Researcher: The surface this binder covers is a patch of strands and loops, rich in tyrosines and aliphatic side chains, on a metallopeptidase domain-containing protein from a Thermoproteota archaeon.

The target is: MKENENREKLYSCKNFGDIFELVKDIVYKKYKKSRGGLSLYLVNAPTYILAYHIMGSNLIAINKIILDALYQITEDKRKINSYIFVVLLHEYLHSLGIYDERLVSKIEFEICQEFFGEDHITTQMINRGILEIFPELKFFPIKTKIKDGYEIVKDFDRSSTSKYIY

The starting binder, an 84-residue minibinder and our first baseline, is: MTEEERQERMIRIIEKMQKALNEIEDNPDGSEAEQKFAGKLIVALILLREALAGKGPELTDEDLDEIEQDYDELKQEVEEEENQ

Folding the sequences together gives this model.
């Protein structure tokens, strides 16, 4: 029953900030750990990088090449929000000091399974890979060299800005 | 250049670029030039750190030259904008 409520929360998210607040809420509920002060950049990176937390900084990057490809492949908001949730969760866990990729993957699987269910898109992306959810990416024509391209996401981490203003 | 020398060069580039990125983060209302610089620093740091970890493609001497040239050009653009 709570899985359906959590799925509906994810599907109702309208932007990166909504999804990130859900990531933080869920991690806090399960592990009582949180942090704030993170910024999000959308950058053009090689396609083997989905997202990245820059150690020594307060930055999470999401690969805009892949994200733009997903927007062209599908209009299914549930799939897009689930993808963004998974990549943000992965990098948020890194930002909390969990550096081992196998451990991060195990933790993110356990979170998604508990909060969204074993059969949910998020859990299946982790367990079976994103190409299972987005098979069209295999044939998507990403043919240009990586060029300069970035975007700063406004109002991403609301705990650092909204708590001080009344 | 030897593999050891290349790895030392990559570490030095990472340290330089990380410092520059941290300075930009300390001034969040930075100029358009600073935001462009930050975007390039982020991508370069990802490529360098992935290559050092053996998780991404190896970076050739030519790749490192290009990364450092881009750094120098963008840093100069930021400095020129500050001196206007």
């Amino acid at each position: 029953m709570k899985e359906n409520e959590n799925r509906e929360k994810l599907y109702s998210c309208k932007n990166f900030g909504d999804i990130f607040e859900l990531v933080k809420d869920i991690v806090y509920k399960k592990y009582k750990k949180s942090r704030g002060g993170l910024s999000l950049y959308l950058v053009n990176a090689p396609t083997y990088i989905l997202a990245y937390h820059i150690m020594g900084s307060n930055l999470i990057a999401i690969n805009k090449i892949i994200l733009d490809a997903l927007y062209q492949i599908t209009e299914d908001k549930r799939k897009i929000n689930s993808y963004i949730f998974v990549v943000l969760l992965h990098e948020y866990l890194h930002s909390l000091g969990i550096y081992d990729e196998r451990l991060v993957s195990k933790i993110e699987f356990e979170i998604c399974q508990e909060f969204f269910g074993e059969d949910h898109i998020t859990t299946q992306m982790i367990n079976r890979g994103i190409l299972e959810i987005f098979p069209e990416l295999k044939f998507f024509p990403i043919k240009t060299k990586i060029k300069d391209g970035y975007e700063i996401v406004k109002d991403f981490d609301r705990s650092s800005t909204s708590k001080y203003i009344y | 250049m030897t593999e050891e020398e290349r790895q030392e060069r990559m570490i030095r580039i990472i340290e330089k670029m990380q410092k520059a990125l941290n300075e930009i983060e300390d001034n969040p209302d930075g100029s358009e030039a600073e935001q462009k610089f930050a975007g390039k620093l982020i991508v370069a740091l990802i490529l360098l750190r992935e290559a050092l970890a053996g998780k991404g493609p190896e970076l050739t001497d030519e790749d490192l030259d290009e990364i450092e040239q881009d750094y120098d050009e963008l840093k100069q653009e930021v400095e020129e904008e500050e001196n206007q």

Modeller: Every structure and binding outcome here is computed, not measured.

Researcher: In the binder's first helix, E25 touches the target's S57 and hydrogen-bonds to its N58 backbone. Is E25D predicted to bind more strongly?

Modeller: No, about equally. The binder adopts a different pose, with D25 against the target's P46, so this says little about a shorter acid at the original site.

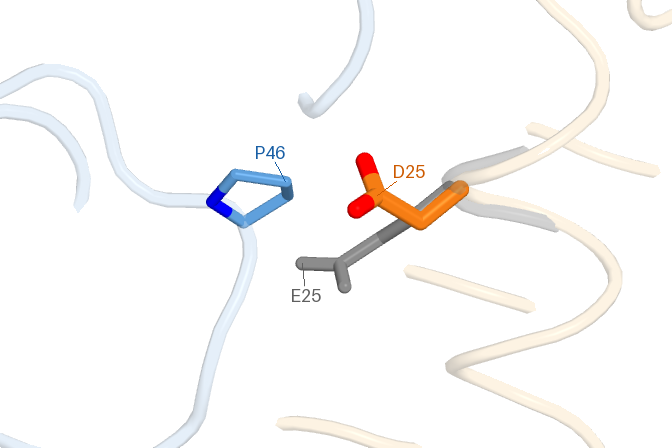
E25D near the target's P46, with the old binder laid onto the new pose; in close-ups, old side chains are gray, new ones orange and target residues blue. Only one of the repeated predictions is pictured each time, with dashes for its possible hydrogen bonds; the description keeps to bonds found in a majority of the models.

Researcher: The binder's V43, in its second helix, meets the target's own V43. How does V43R alter predicted recognition?

Modeller: It worsens. The arginine forms a salt bridge with the target's D148, but the valine pairing goes, along with binder Q35's contact with target Y150 and binder E50's hydrogen bond to target Y52. A compact nonpolar group probably fits better.

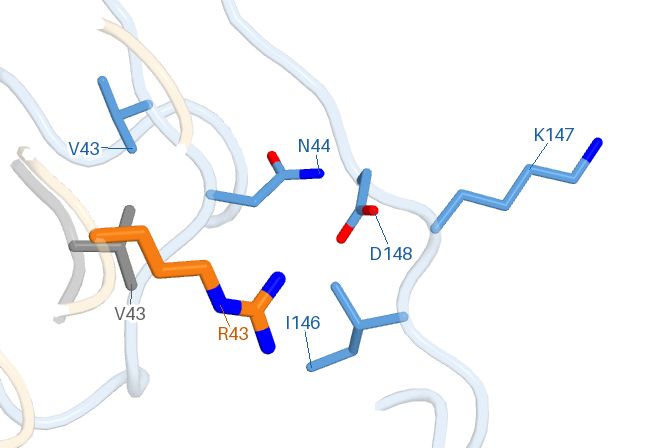
V43R with the target's V43, N44 and D148.

Researcher: The binder's Q35, in the same helix, lies against the target's Y150 and I152. True or false: Q35W is predicted to bind less tightly.

Modeller: False; binding is roughly equal. Tryptophan keeps both partners and reaches the target's Y41. There seems to be room for bulk, but no reward.

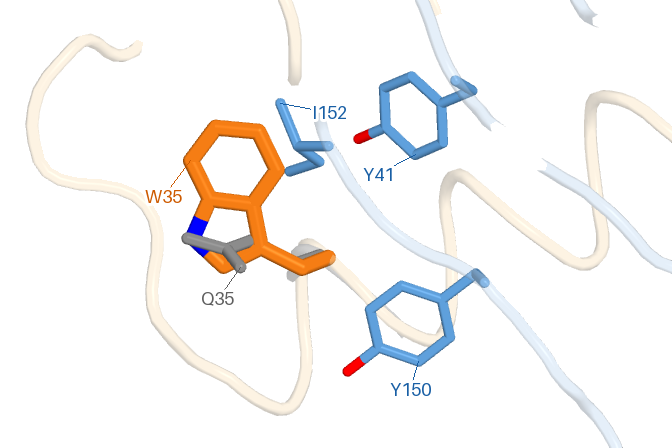
Q35W with the target's Y41, Y150 and I152.

Researcher: Binder I46 touches the target's I49, Y52 and I54. Binder E50 touches its Y48, I49 and Y52, hydrogen-bonding to Y52, and binder K55, in a loop, forms a salt bridge with its E101. Is I46L with E50W and K55N predicted to be stronger or weaker?

Modeller: Much weaker, and no reliable binding arrangement emerges. Altered packing or the loss of charged partners could be responsible, but we cannot single out a change.

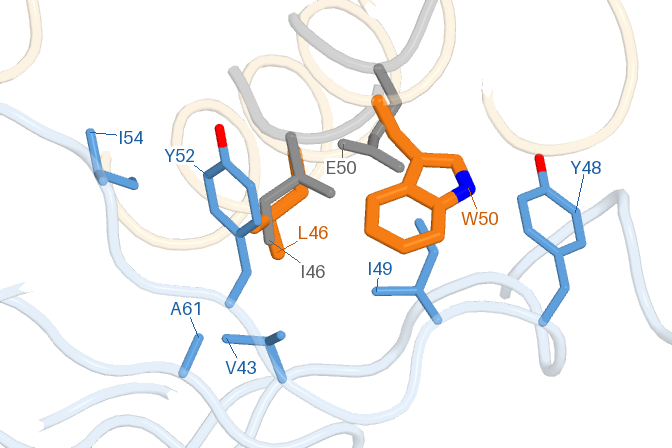
I46L and E50W with the target's Y48, I49, Y52 and I54.

Researcher: The binder's loop residue P57 rests on the target's Y48. Is P57L expected to be a stronger binder?

Modeller: No, weaker. Leucine only grazes Y48, and the binder again loses the Q35 contact with target Y150 and the E50 hydrogen bond. Proline's rigid ring may hold the loop against the tyrosine.

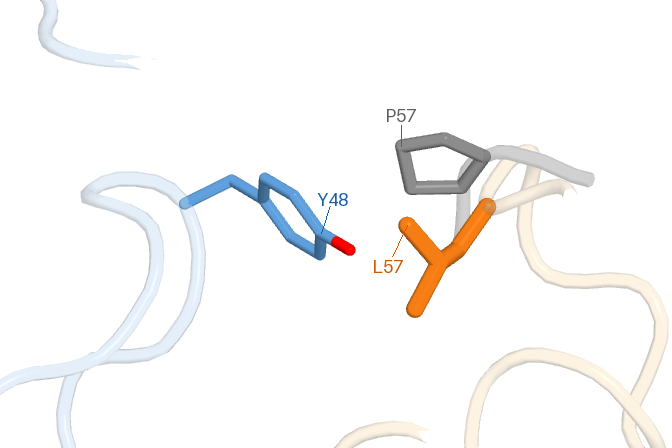
P57L with the target's Y48.

Researcher: In the second helix, binder A38 touches the target's Y41 and binder R49 hydrogen-bonds to its M55 backbone. How does A38K with R49H and P57F alter modelled recognition?

Modeller: It worsens. K38 hydrogen-bonds to the target's Y41, H49 meets its Y52 and F57 its Y48. However, binder E25 loses its contacts and binder Q35 leaves target I152. Those losses may outweigh the gains, though the changes cannot be separated.

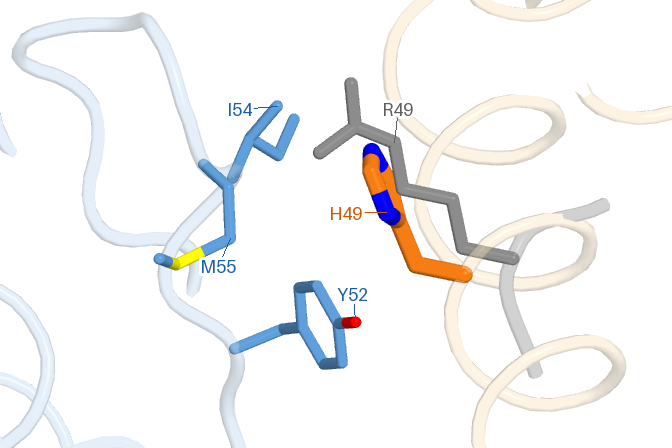
R49H with the target's Y52, I54 and M55.

Researcher: Back to binder E50, lying across the target's Y48, I49 and Y52. True or false: E50D is predicted to bind less tightly.

Modeller: True. Aspartate hydrogen-bonds to both tyrosines but gives up the packing against all three residues. The longer side chain's carbon stretch probably matters more than added hydrogen bonding.

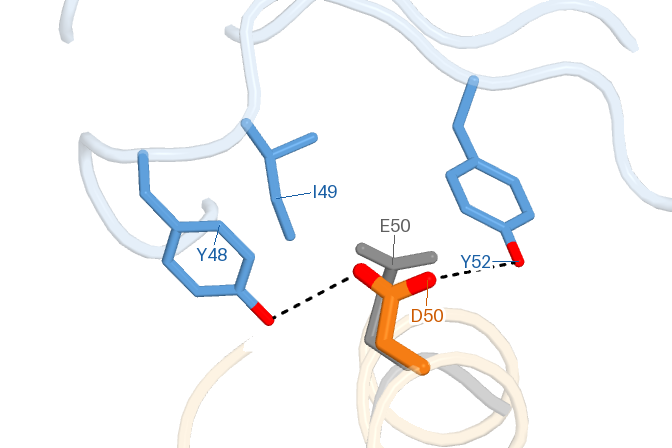
E50D with the target's Y48, I49 and Y52.

Researcher: Binder L47, in the second helix, covers the target's P46. Is L47D predicted to be stronger or weaker?

Modeller: Weaker. Aspartate hardly reaches P46. A short, charged group is probably a poor partner for that nonpolar ring.

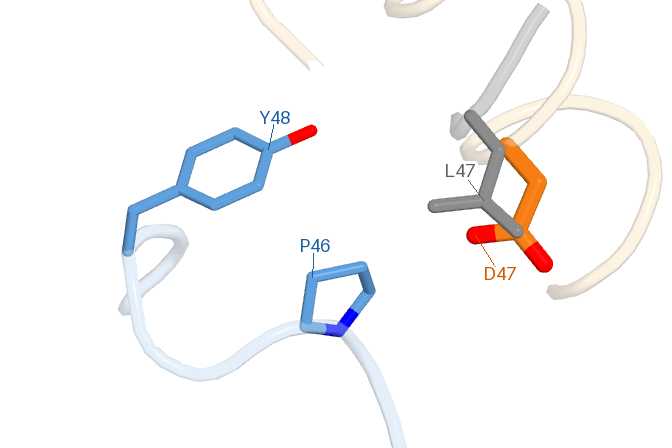
L47D with the target's P46 and Y48.

Researcher: Take binder E25, by the target's S57 and N58, A38, on its Y41, and E50, on its Y48, I49 and Y52. Is E25L with A38G and E50K predicted to bind more strongly?

Modeller: Yes, and this mutant becomes the baseline. L25 now meets the target's Y41, while G38 has no consistent partner. K50 keeps glutamate's packing despite the opposite charge, which fits the idea that length matters there. Binder Q18 and N22 also gain hydrogen bonds to target S57. The first helix may be seated better, but the credit belongs to the set.

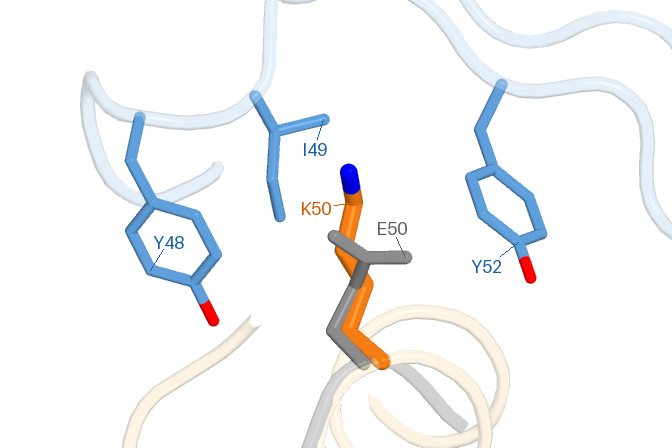
E50K with the target's Y48, I49 and Y52.

Researcher: In this baseline, binder R49 lies on the target's Y52 and hydrogen-bonds to its M55 backbone. How does R49S alter predicted recognition?

Modeller: It worsens. Serine still touches Y52 but loses the backbone bond. The binder gains contacts around the target's D148 and Y150, while Q18 lets go of its G56 and S57. Serine may be too small to support this side of the interface.

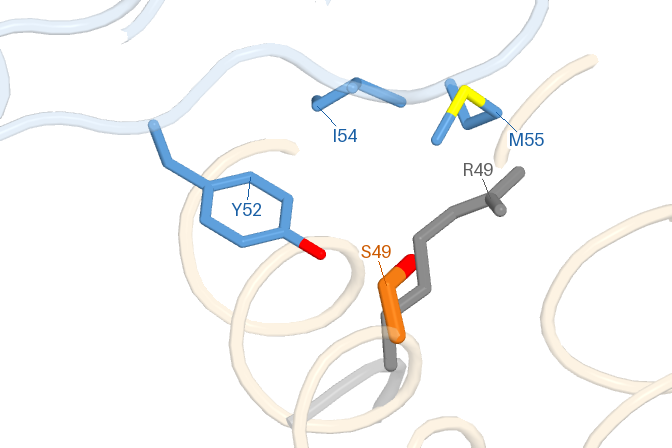
R49S with the target's Y52, I54 and M55.

Researcher: At that same arginine, true or false: R49F is predicted to bind less tightly.

Modeller: False; it binds more tightly and is carried forward. Phenylalanine lies against the target's Y52, and binder Q18 now hydrogen-bonds to the M55 backbone, though binder L25 leaves target Y41. Arginine's hydrogen bond appears dispensable when a broad ring covers the tyrosine.

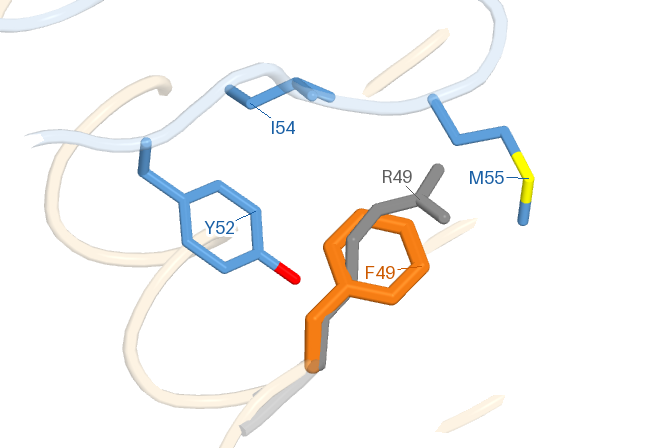
R49F with the target's Y52, I54 and M55.

Researcher: Binder G39, in the second helix, skims the target's Y41, V43 and Y150. Binder L47 covers its P46, and the binder's loop residue G56 skims its Y48. Is G39Y with L47V and G56V predicted to be stronger or weaker?

Modeller: Much weaker. Y39 makes extensive contacts, including the target's V43, D148 and Y150, and V56 meets its Y48. But V47 leaves P46, binder Q18 and N22 lose their hydrogen bonds to target S57, and binder K36 leaves target Y150. Added bulk may displace the binder, though no change is isolated.

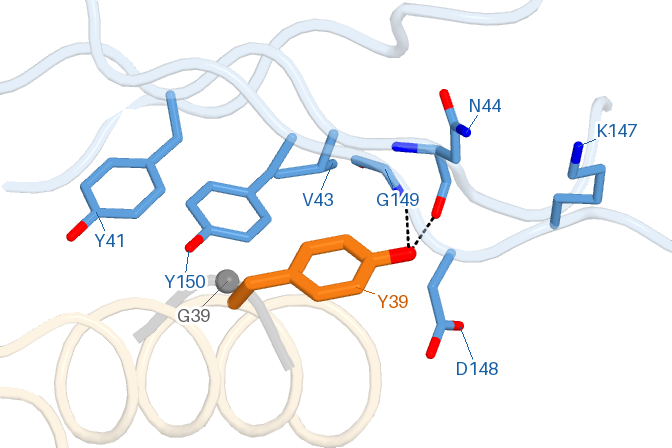
G39Y with the target's Y41, V43, N44, D148, G149 and Y150.

Researcher: In the first helix, binder L21 brushes the target's I54, S57 and L59, and N22 hydrogen-bonds to its S57 and G56 backbone. Binder I46 touches its I49, Y52 and I54. Is L21F with N22R and I46V predicted to bind more strongly?

Modeller: No, far more weakly, with no dependable placement on the target. Enlarging the first-helix residues while trimming I46 could spoil the fit, but there are no trustworthy contacts to test that against.

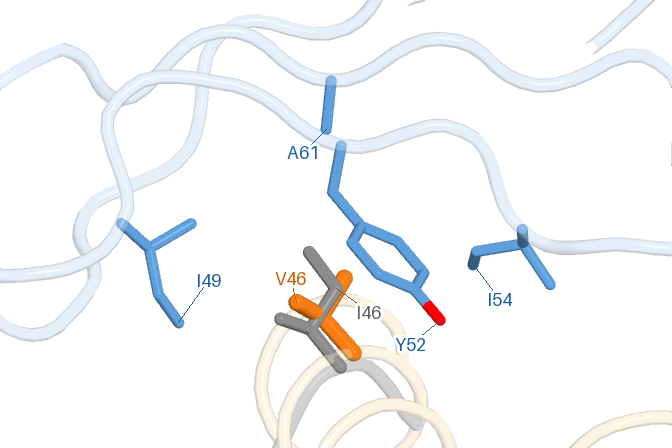
I46V with the target's I49, Y52, I54 and A61.

Researcher: Binder L25 now touches the target's L59, K36 its Y150, and I42 its Y41, V43, I54 and L59. How does L25F with K36R and I42D alter modelled recognition?

Modeller: It worsens greatly, and the binder's position is uncertain. Burying aspartate among I42's hydrophobic partners is a plausible cause, although either accompanying change could contribute.

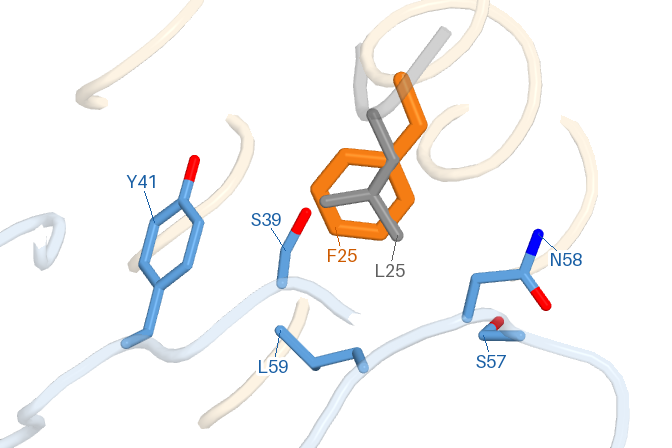
L25F, laid onto the baseline's pose, with the target's Y41, S57, N58 and L59.

Researcher: Consider binder K36 alone, in the second helix against the target's Y150. True or false: K36D is predicted to bind less tightly.

Modeller: True, by a wide margin. Aspartate leaves Y150 and only grazes the target's D148 and G149, while binder Q18 and N22 lose hydrogen bonds to target S57. It probably lacks the reach to cover the ring, and D148 may repel it.

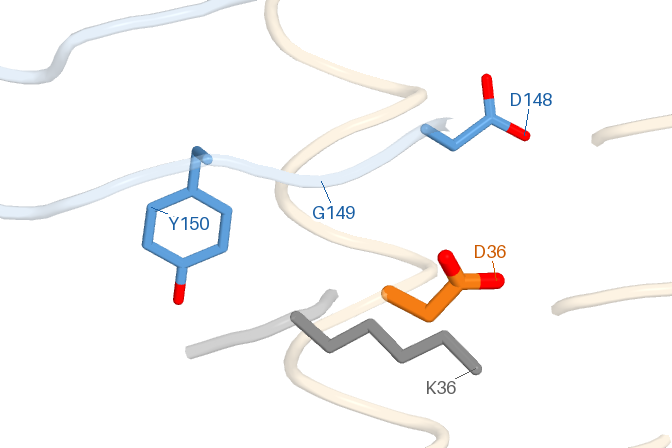
K36D with the target's D148, G149 and Y150.

Researcher: And binder L25 alone, against the target's L59? Is L25M predicted to be stronger or weaker?

Modeller: Much weaker. Methionine keeps L59 and adds the target's N58, yet binder Q18 and N22 again lose their bonds to S57. It may shift the first helix, but the local contacts do not explain so large a drop.

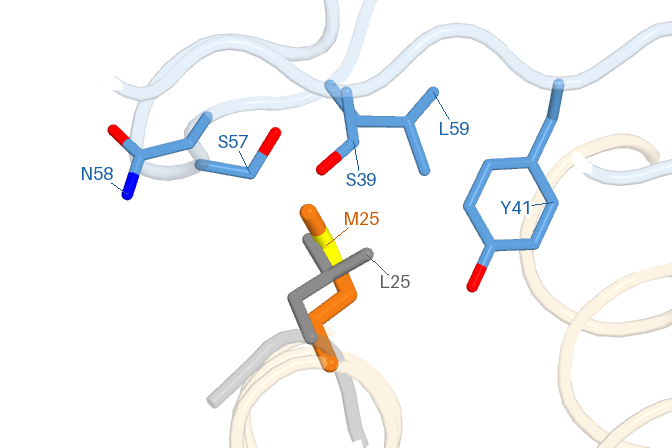
L25M with the target's S57, N58 and L59.

Researcher: Binder F49 lies against the target's Y52. Is F49I expected to be a stronger binder?

Modeller: No, far weaker. Isoleucine scarcely reaches the target's Y52 or I54, binder I42 leaves I54, and the hydrogen bonds to target S57 disappear. Hydrophobicity alone seems insufficient: phenylalanine, and arginine before it, offer reach and a flat face that isoleucine lacks.

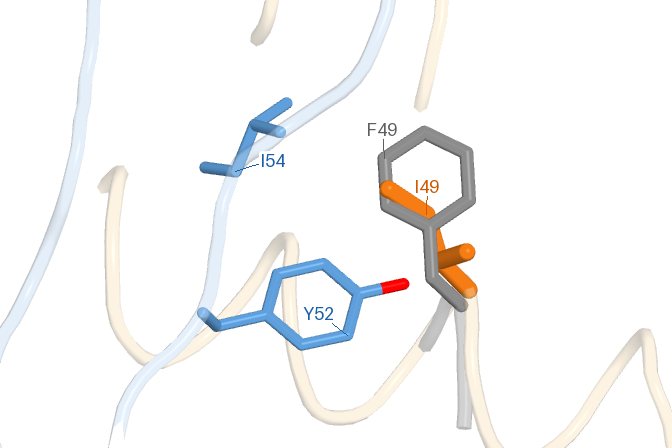
F49I with the target's Y52 and I54.

Researcher: Binder Q18, in the first helix, hydrogen-bonds to the target's S57 and M55 backbone. How does Q18V alter predicted recognition?

Modeller: It improves, and the change is kept. Valine rests on the target's G56, binder L21 settles against its I54 and L59, and binder F49 reaches its M55. Binder N22 loses its bond to S57, and I42 and I46 leave I54. Closer nonpolar packing probably compensates, so the S57 hydrogen bonds are not essential, despite vanishing in several weaker mutants.

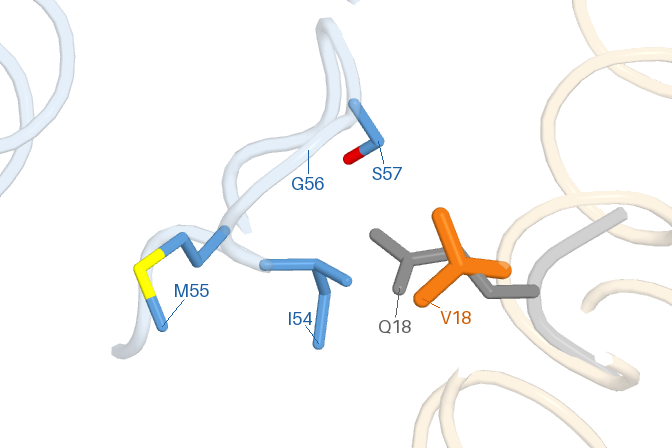
Q18V with the target's I54, M55, G56 and S57.

Researcher: Which design is best overall?

Modeller: That one, carrying Q18V, E25L, A38G, R49F and E50K. It is predicted to bind far better than the start, with a confidently modelled interface.

Its sequence is: MTEEERQERMIRIIEKMVKALNEILDNPDGSEAEQKFGGKLIVALILLFKALAGKGPELTDEDLDEIEQDYDELKQEVEEEENQ

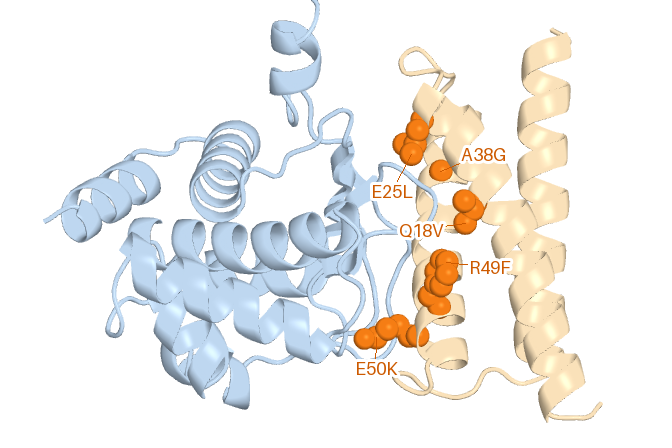
The whole final complex, with the target pale blue, the binder pale orange and side chains that differ from the start as orange spheres.

Researcher: What does this target want from a binder?

Modeller: The predictions favor broad nonpolar coverage. On the binder's second helix, that means a compact valine at 43 against target V43, leucine at 47 over target P46, an aromatic ring at 49 on target Y52 and M55, and long side chains at 36 and 50 along the target's tyrosines. Binder I42 and I46 fill the hydrophobic middle, though neither is tested alone, and P57 suits target Y48.

On the first helix, they favor valine at 18 against target G56 and leucine at 25 against target L59, with L21 covering its I54 and L59 and N22 bonding to its G56 backbone.

They disfavor aspartate at binder positions 36, 47 and 50, arginine at 43, serine or isoleucine at 49, methionine at 25 and leucine at 57. An extra hydrogen bond or salt bridge is unlikely to pay if it costs existing packing.